Student: A tryptophan on one strand of the target stands out at this site. The target is a collagen-like protein from an Acidobacteriota bacterium, possibly just one domain of it.

Target: MWACLAPGPAGPAGPQGATGPDGPQGMQGIPGPAGPAGTPALSGYEIVRGPTLEVAPFWDSDYLTVECPPGKRVVGGGYDGNSINPYISAPIDIPPIDGRGWGVQGYNGVGIFRQIRVYAICVNAQ

Starting minibinder: SEAIEEIIRVLREVDDLDKTEIVTAVRKVRKKADPNFESLSDEVKRRLRSFNRTAISYVHGRATREEVSEATRKAIEALEEALQ

Predicted structure:
């Protein structure tokens, strides 16, 4: 009579719902080759957009700003706008959002209302 | 004219403001000017635009403090004349 010791249940080899070896690494899944950190500064890429605002005919837009989430920095930005002539589209270099925001202001040079929206391109900070 | 008087009060502080405070001042001026832009004279509009552009350019390091002060003074002058 073979004694049935409580064999530690090998955890189920991952749920079989995922085809192939998506499950836990219970077998040959011991691979150290996980790439080391050294991840480039471009991890966490996202585009953050401000609201769409109106600009009166022959008038300046408001000074529009948008801010990357905490823990990210800005690496680019711009605006969407038809017939808007920006005289500033640049990273914000003043506290409290220096390095985390993009600022835009421009002129609506036509005789109808136009719209403008600022955006920032954000990545994880190092 | 209440809007004009409030704008003048904001502009008179500008020479004492740092860059962060100048952004706030620009936004305060816009909050009063934008709803009234149809009633502002062309000269007042031109001077307010010149102040606005110059102030924000200064914030971004593309204009000098003296340029902001001059644009501010010219805007105040136009606004004071409009109070007549």
């Amino acid at each position: 009579m073979w004694a049935c010791l409580a064999p530690g249940p090998a955890g189920p080899a991952g749920p079989q719902g995922a085809t192939g070896p998506d499950g836990p690494q219970g077998m040959q899944g011991i691979p150290g080759p996980a790439g080391p950190a050294g991840t480039p500064a471009l991890s966490g890429y996202e585009i953050v957009r401000g609201p769409t605002l109106e600009v009166a005919p022959f008038w300046d837009s408001d000074y529009l700003t948008v801010e990357c989430p905490p823990g990210k920095r800005v690496v680019g930005g711009g605006y969407d706008g038809n017939s808007i002539n920006p005289y500033i589209s640049a990273p914000i270099d003043i506290p409290p959002i220096d390095g985390r925001g993009w600022g835009v202001q421009g002129y609506n040079g036509v005789g109808i209302f136009r719209q403008i929206r600022v955006y920032a391109i954000c990545v994880n900070a190092q | 004219s209440e809007a004009i008087e409030e704008i003048i009060r904001v502009l008179r502080e500008v020479d004492d403001l740092d860059k962060t405070e100048i952004v706030t001042a620009v936004r305060k001026v816009r909050k009063k000017a934008d709803p009234n832009f149809e009633s502002l004279s062309d000269e007042v509009k031109r001077r307010l635009r010149s102040f606005n552009r110059t102030a924000i350019s200064y914030v971004h390091g593309r204009a000098t403090r003296e340029e902001v002060s001059e644009a501010t003074r010219k805007a105040i002058e136009a606004l004071e004349e409009a109070l007549q």

Tutor: That is target Trp59, and binder helices 2 and 3 both reach it. The structures and effects we discuss are computed, not measured, and real binding may differ. Each step makes replacements in the reference, the best binder so far.

Student: Binder Arg30, in helix 2, packs on target Asp60 and hydrogen-bonds to the backbone of Asp60 and Ser61. Is Arg30Lys likely to gain or lose affinity?

Tutor: Likely to gain, so it becomes the reference. Lysine gives up Ser61 but keeps Asp60 and adds a salt bridge to target Asp62, which probably suits this acidic patch.

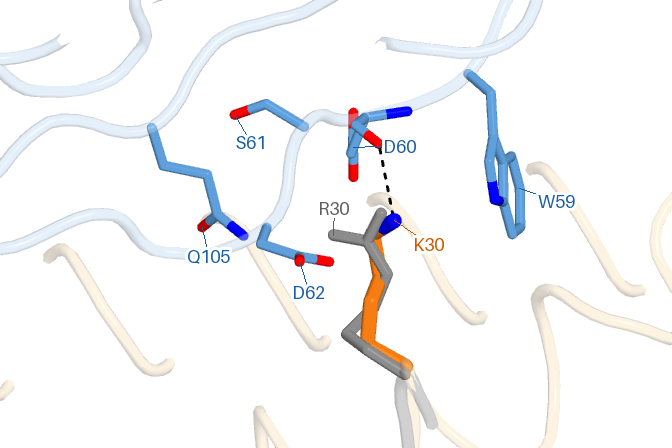
Arg30Lys near target Asp60, Ser61 and Asp62, with the old side chain gray, the new one orange and target residues blue. Throughout, dashed lines are the polar contacts of just the one model drawn; some don't hold up in repeat predictions, and the text doesn't count them.

Student: Consider Ala33Leu in helix 2 with Lys45Arg in helix 3. The alanine grazes target Trp59, and the lysine rests against it. What happens to binding?

Tutor: The pair raises predicted binding, and both carry forward. Both new side chains pack on Trp59. Covering more of its ring may help, though neither replacement can take sole credit.

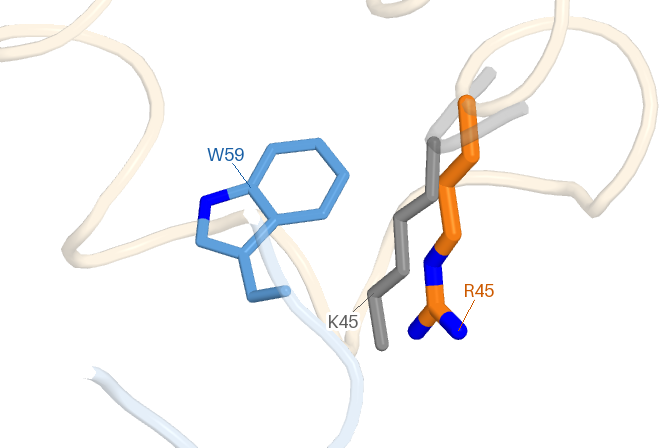
Lys45Arg beside target Trp59.

Student: Binder Arg27, in helix 2, hydrogen-bonds to target Thr65 and the Tyr63 backbone. Which way does Arg27Glu move binding?

Tutor: Sharply downward, in the prediction. Glutamate only brushes Tyr63. It is shorter and cannot donate hydrogen bonds, which probably explains the loss.

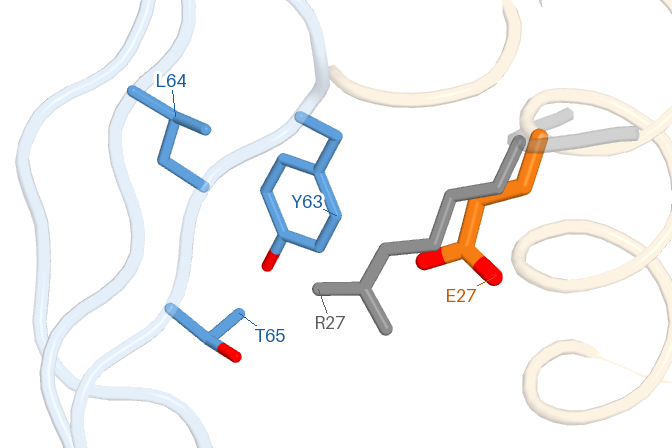
Arg27Glu near target Tyr63 and Thr65.

Student: Lys19Leu plus Arg27Leu: good idea or bad? Binder Lys19, also in helix 2, lies against target Ile94.

Tutor: Bad; predicted binding drops steeply. Leu19 keeps the Ile94 contact, while Leu27 hardly reaches Tyr63. I suspect the missing arginine hydrogen bonds, but this step cannot separate the replacements.

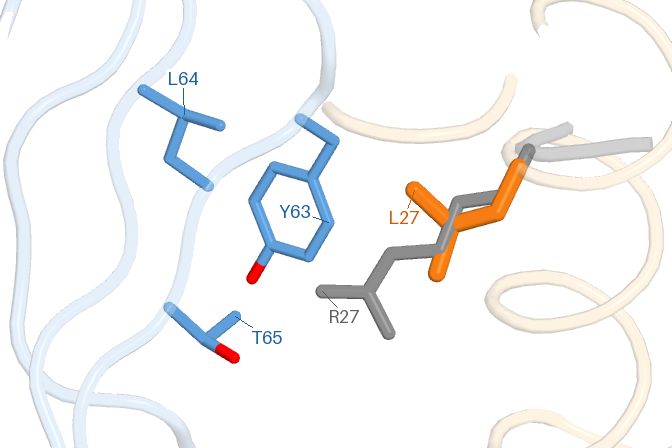
Arg27Leu near target Tyr63 and Thr65.

Student: Assess Leu33Ala with His60Asn. Leu33 covers target Trp59. Binder His60, in helix 3, nestles among target Tyr63, Ile88, Ala90 and Ile92, hydrogen-bonding to Tyr63 and the Pro91 backbone.

Tutor: Likely to lose a great deal of affinity. Ala33 scarcely meets Trp59, and Asn60 keeps only Ile88. Two patches weaken together, so either could be responsible.

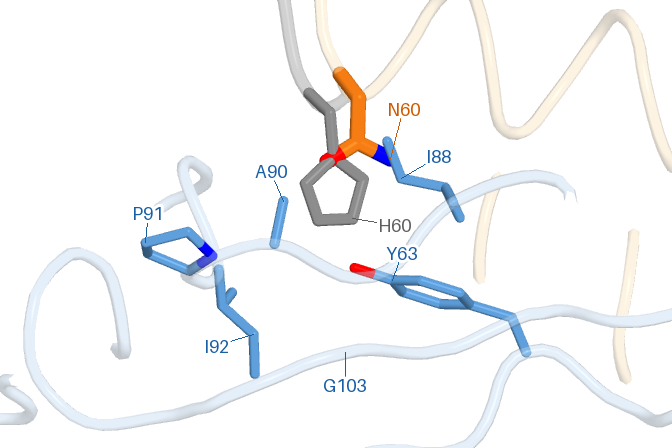
His60Asn among target Tyr63, Ile88, Ala90, Pro91 and Ile92.

Student: Consider Arg27Leu alone, where arginine bonds to target Tyr63 and Thr65.

Tutor: It greatly lowers predicted binding. Leucine makes neither hydrogen bond and just skims Tyr63. This replacement could account for the earlier loss without Lys19Leu.

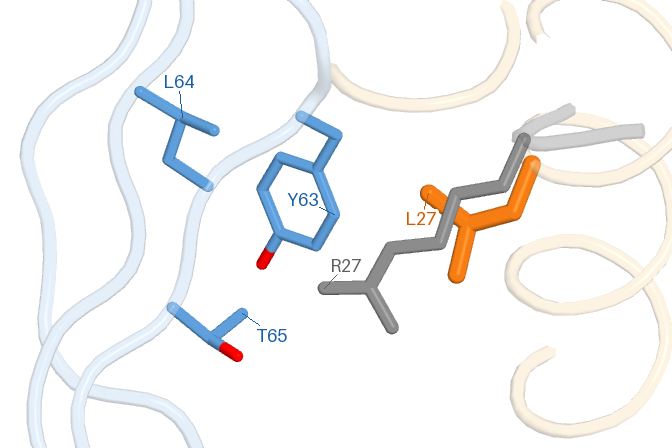
Arg27Leu beside target Tyr63 and Thr65.

Student: What direction for His60Met, at the histidine in the pocket by target Tyr63?

Tutor: Far downward, as modelled. No reliable bound arrangement emerges, so I cannot describe new contacts. Methionine may be a poor substitute for a rigid, hydrogen-bonding ring.

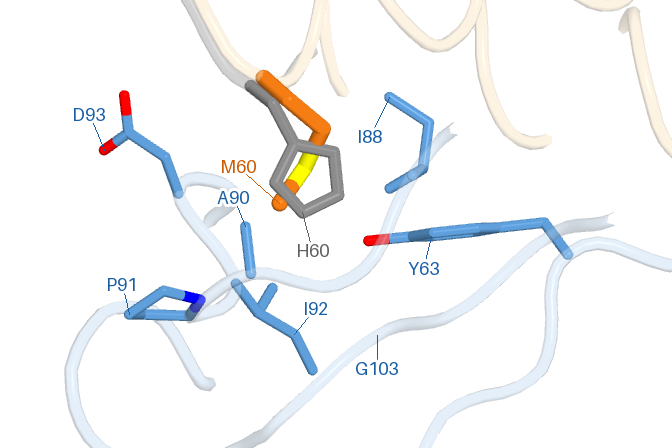
His60Met with target Tyr63, Ile88, Ala90, Pro91 and Ile92.

Student: Is Arg27Met a good idea, in place of the arginine bonded to target Tyr63 and Thr65?

Tutor: No, expected binding drops, though less than with leucine or glutamate. Methionine packs on Tyr63, which may partly offset the lost hydrogen bonds.

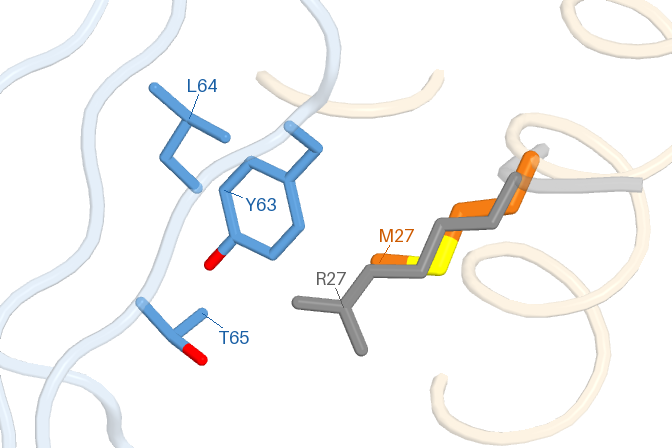
Arg27Met near target Tyr63 and Thr65.

Student: Binder Ile56, in helix 3, sits against target Tyr63 and Ile88. Does Ile56Leu gain or lose affinity?

Tutor: It likely loses. Leucine keeps Tyr63 but trades Ile88 for target Gln105. Binder Arg62 also leaves Ile88, and binder Asn52 loses its bond to target Tyr87. The branching position seems to matter.

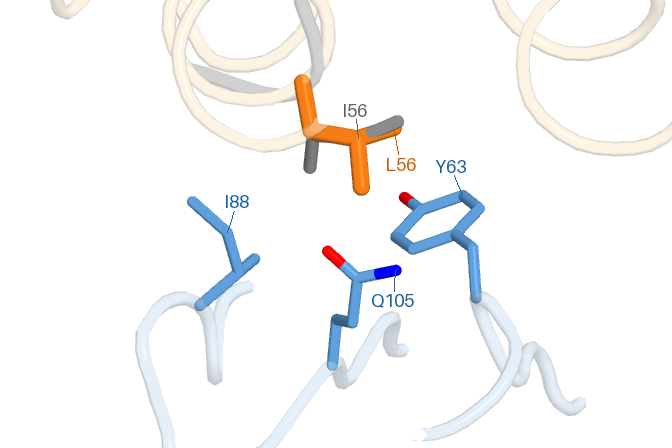
Ile56Leu among target Tyr63, Ile88 and Gln105.

Student: Consider Ile56Val at that same spot, together with Arg53Met. Binder Arg53, in helix 3, leans on target Tyr87.

Tutor: Predicted binding is preserved, and the reference stays. Met53 still meets Tyr87, and Val56 holds both Tyr63 and Ile88. Valine branches near the backbone like isoleucine, which may maintain the fit.

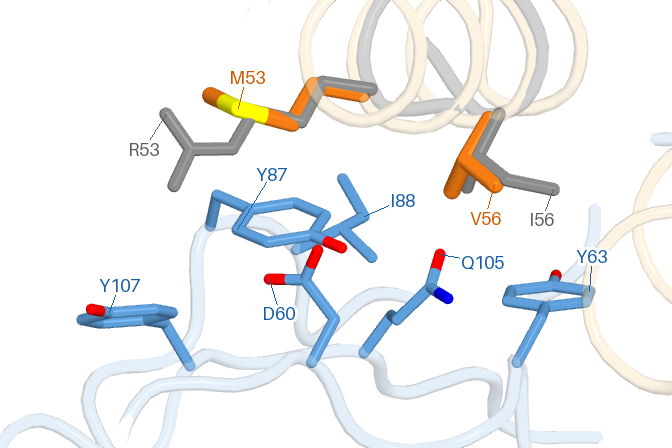
Arg53Met and Ile56Val near target Tyr63, Tyr87 and Ile88.

Student: Binder Phe37, in the loop between helices 2 and 3, touches target Ala56 and Trp59. Which direction for Phe37Arg?

Tutor: Upward: predicted binding improves, and this becomes the reference. Arginine packs on the same residues, so the contacts leave the gain unexplained.

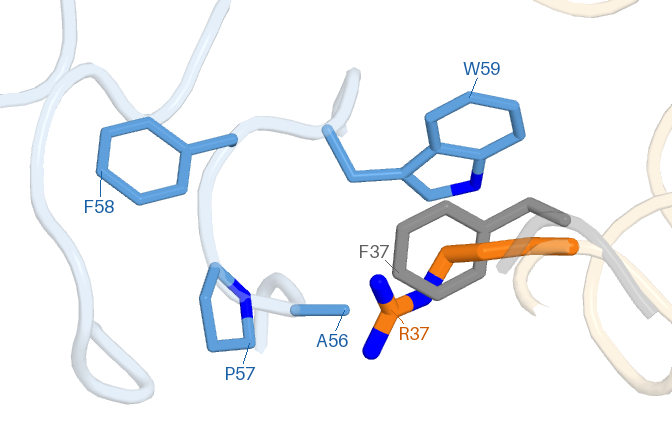
Phe37Arg beside target Ala56 and Trp59.

Student: His60Leu: good or bad? The histidine bonds to target Tyr63 and Pro91 while filling their pocket.

Tutor: Bad; modelled binding falls, though less than with methionine. Leucine touches only target Ile92, and binder Arg49, Asn52 and Arg62 also lose contacts. Hydrophobic bulk alone seems insufficient here.

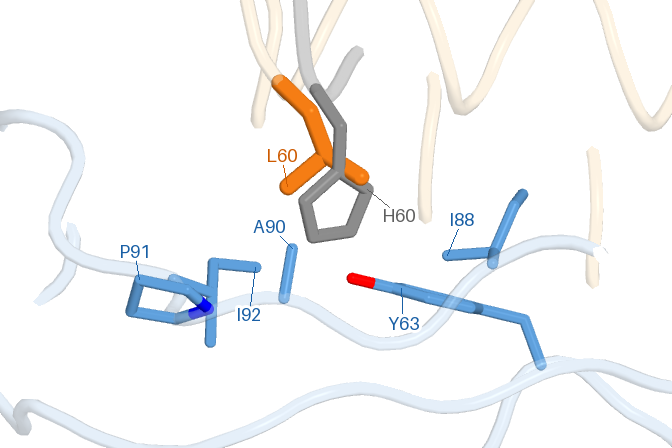
His60Leu among target Tyr63, Ile88, Ala90, Pro91 and Ile92.

Student: Binder Asn52, in helix 3, hydrogen-bonds to target Tyr87 and Gln105. Assess Asn52Phe.

Tutor: Affinity probably holds, so the reference is unchanged. The ring packs on target Trp59 and Asp60 instead, perhaps compensating for the hydrogen bonds.

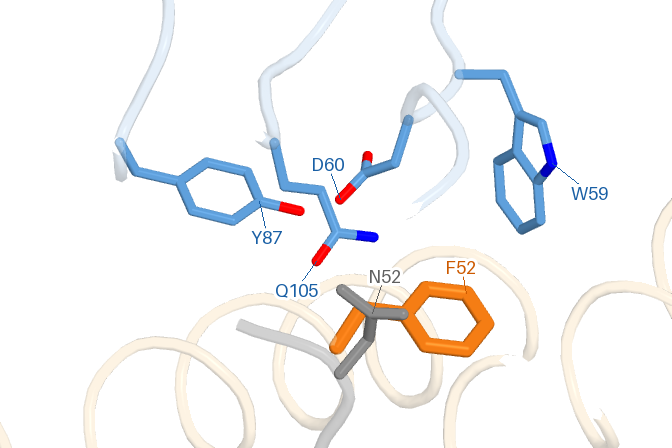
Asn52Phe near target Trp59, Asp60, Tyr87 and Gln105.

Student: Consider Arg37Leu, where arginine lies against target Ala56 and Trp59.

Tutor: It preserves expected binding, and Arg37 stays. Leucine keeps Trp59 but lets go of Ala56, while binder Arg49 and Asn52 rearrange their hydrogen bonds. Positive charge appears dispensable at this position.

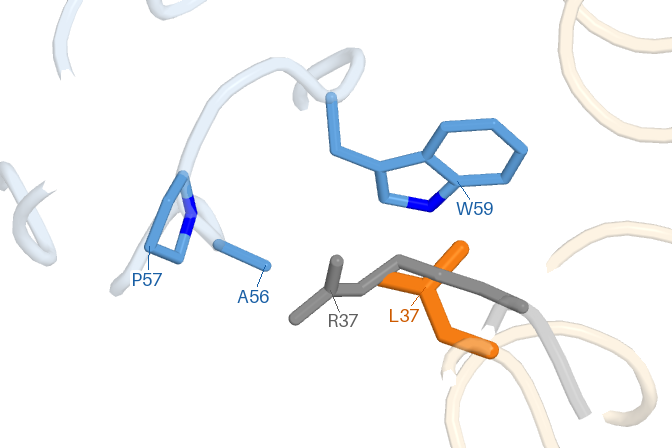
Arg37Leu beside target Ala56 and Trp59.

Student: Binder Leu33 rests on target Trp59. Which way does Leu33His send binding?

Tutor: Steeply downward, by prediction. Histidine still packs on Trp59, and binder Pro35 joins it, but binder Asp34 loses its hydrogen bond to that residue and Arg37 loses its packing there. The ring may displace its neighbors.

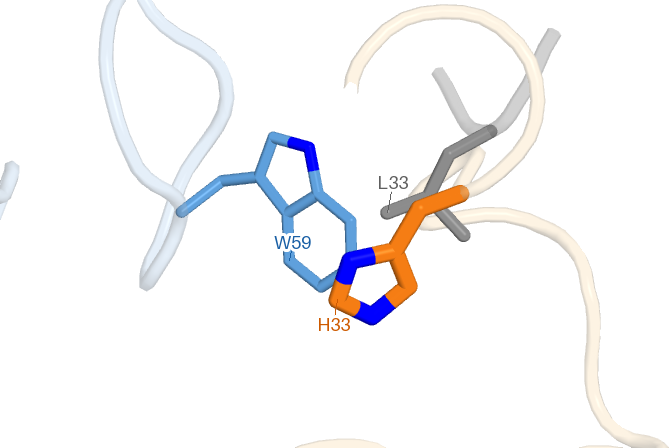
Leu33His beside target Trp59.

Student: Good idea or bad: Arg27Gln with Asp34Gly? Arg27 bonds to target Tyr63 and Thr65. Binder Asp34, in helix 2, bonds to target Trp59 but sits near the like-charged target Asp62.

Tutor: Bad; computed binding drops heavily. Gln27 barely reaches Tyr63, Gly34 makes no lasting contact, and binder Lys30 loses its salt bridge. Glycine may also loosen the helix, but we cannot apportion the loss.

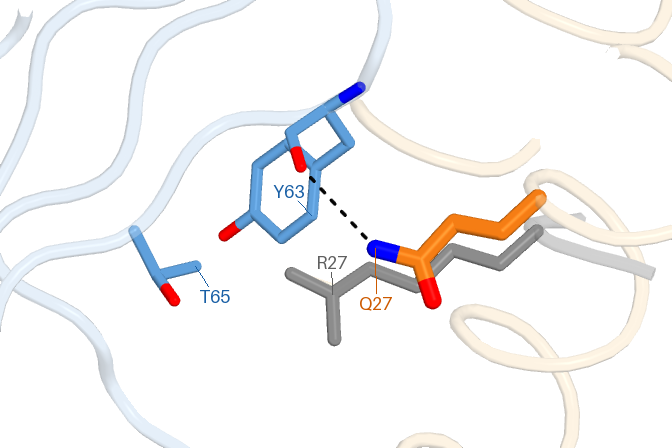
Arg27Gln near target Tyr63 and Thr65.

Student: Assess Asp34Glu alone, lengthening the side chain that bonds to target Trp59.

Tutor: Likely to lose much affinity. Glutamate packs on Trp59 without the hydrogen bond and remains near target Asp62. Binder Arg45 gains a bond to the target Phe58 backbone, but binder Arg49 loses its Trp59 packing and its salt bridge to target Asp60. The extra length probably disturbs this cluster.

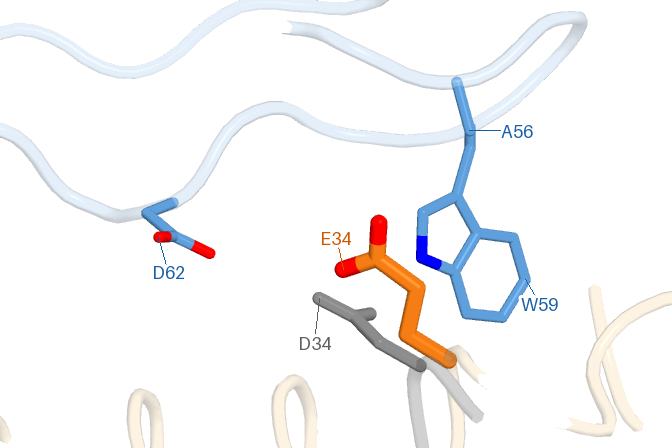
Asp34Glu near target Trp59 and Asp62.

Student: Consider Leu33Phe, again at the leucine covering target Trp59.

Tutor: It lowers predicted binding sharply. Phenylalanine meets Trp59, but Asp34 and Arg37 lose their hold on it, just as with histidine. That suggests a problem with ring shape more than polarity.

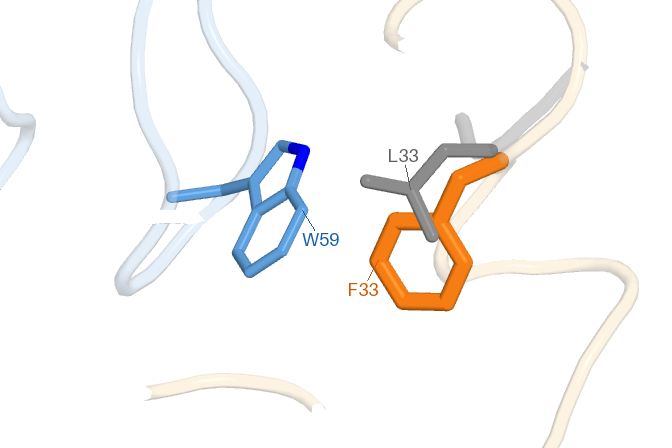
Leu33Phe beside target Trp59.

Student: Which design is best overall?

Tutor: The one carrying Arg30Lys, Ala33Leu, Lys45Arg and Phe37Arg. It is predicted to bind far better than the start, with a confidently modelled interface.

Final sequence: SEAIEEIIRVLREVDDLDKTEIVTAVRKVKKKLDPNRESLSDEVRRRLRSFNRTAISYVHGRATREEVSEATRKAIEALEEALQ

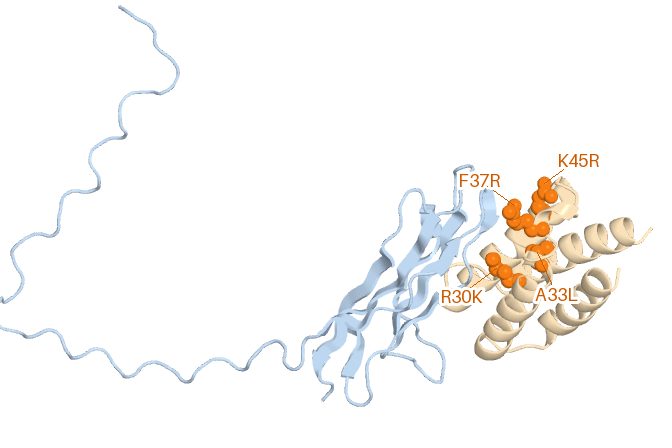
The final complex, with the target pale blue, the binder pale orange and side chains that differ from the start as orange spheres.

Student: What does this target want from a binder?

Tutor: Around target Tyr63, the predictions favor binder Arg27 and His60, which both hydrogen-bond there. Every substitute tried fares worse, and hydrophobic side chains do not make up for them. Binder position 56 suits isoleucine, or valine as tried alongside Met53, better than leucine.

Around target Trp59, they favor leucine at binder position 33, a short hydrogen-bonding aspartate at 34, and arginine or leucine at 37. Arg45 comes with Leu33, its own contribution unresolved. The acidic target residues Asp60 and Asp62 pair with binder Arg49 and Lys30, while binder position 52 tolerates asparagine or phenylalanine.

Avoid rings at 33 and glutamate at 34. They still touch the tryptophan, but are predicted to cost their neighbors the contacts that hold it.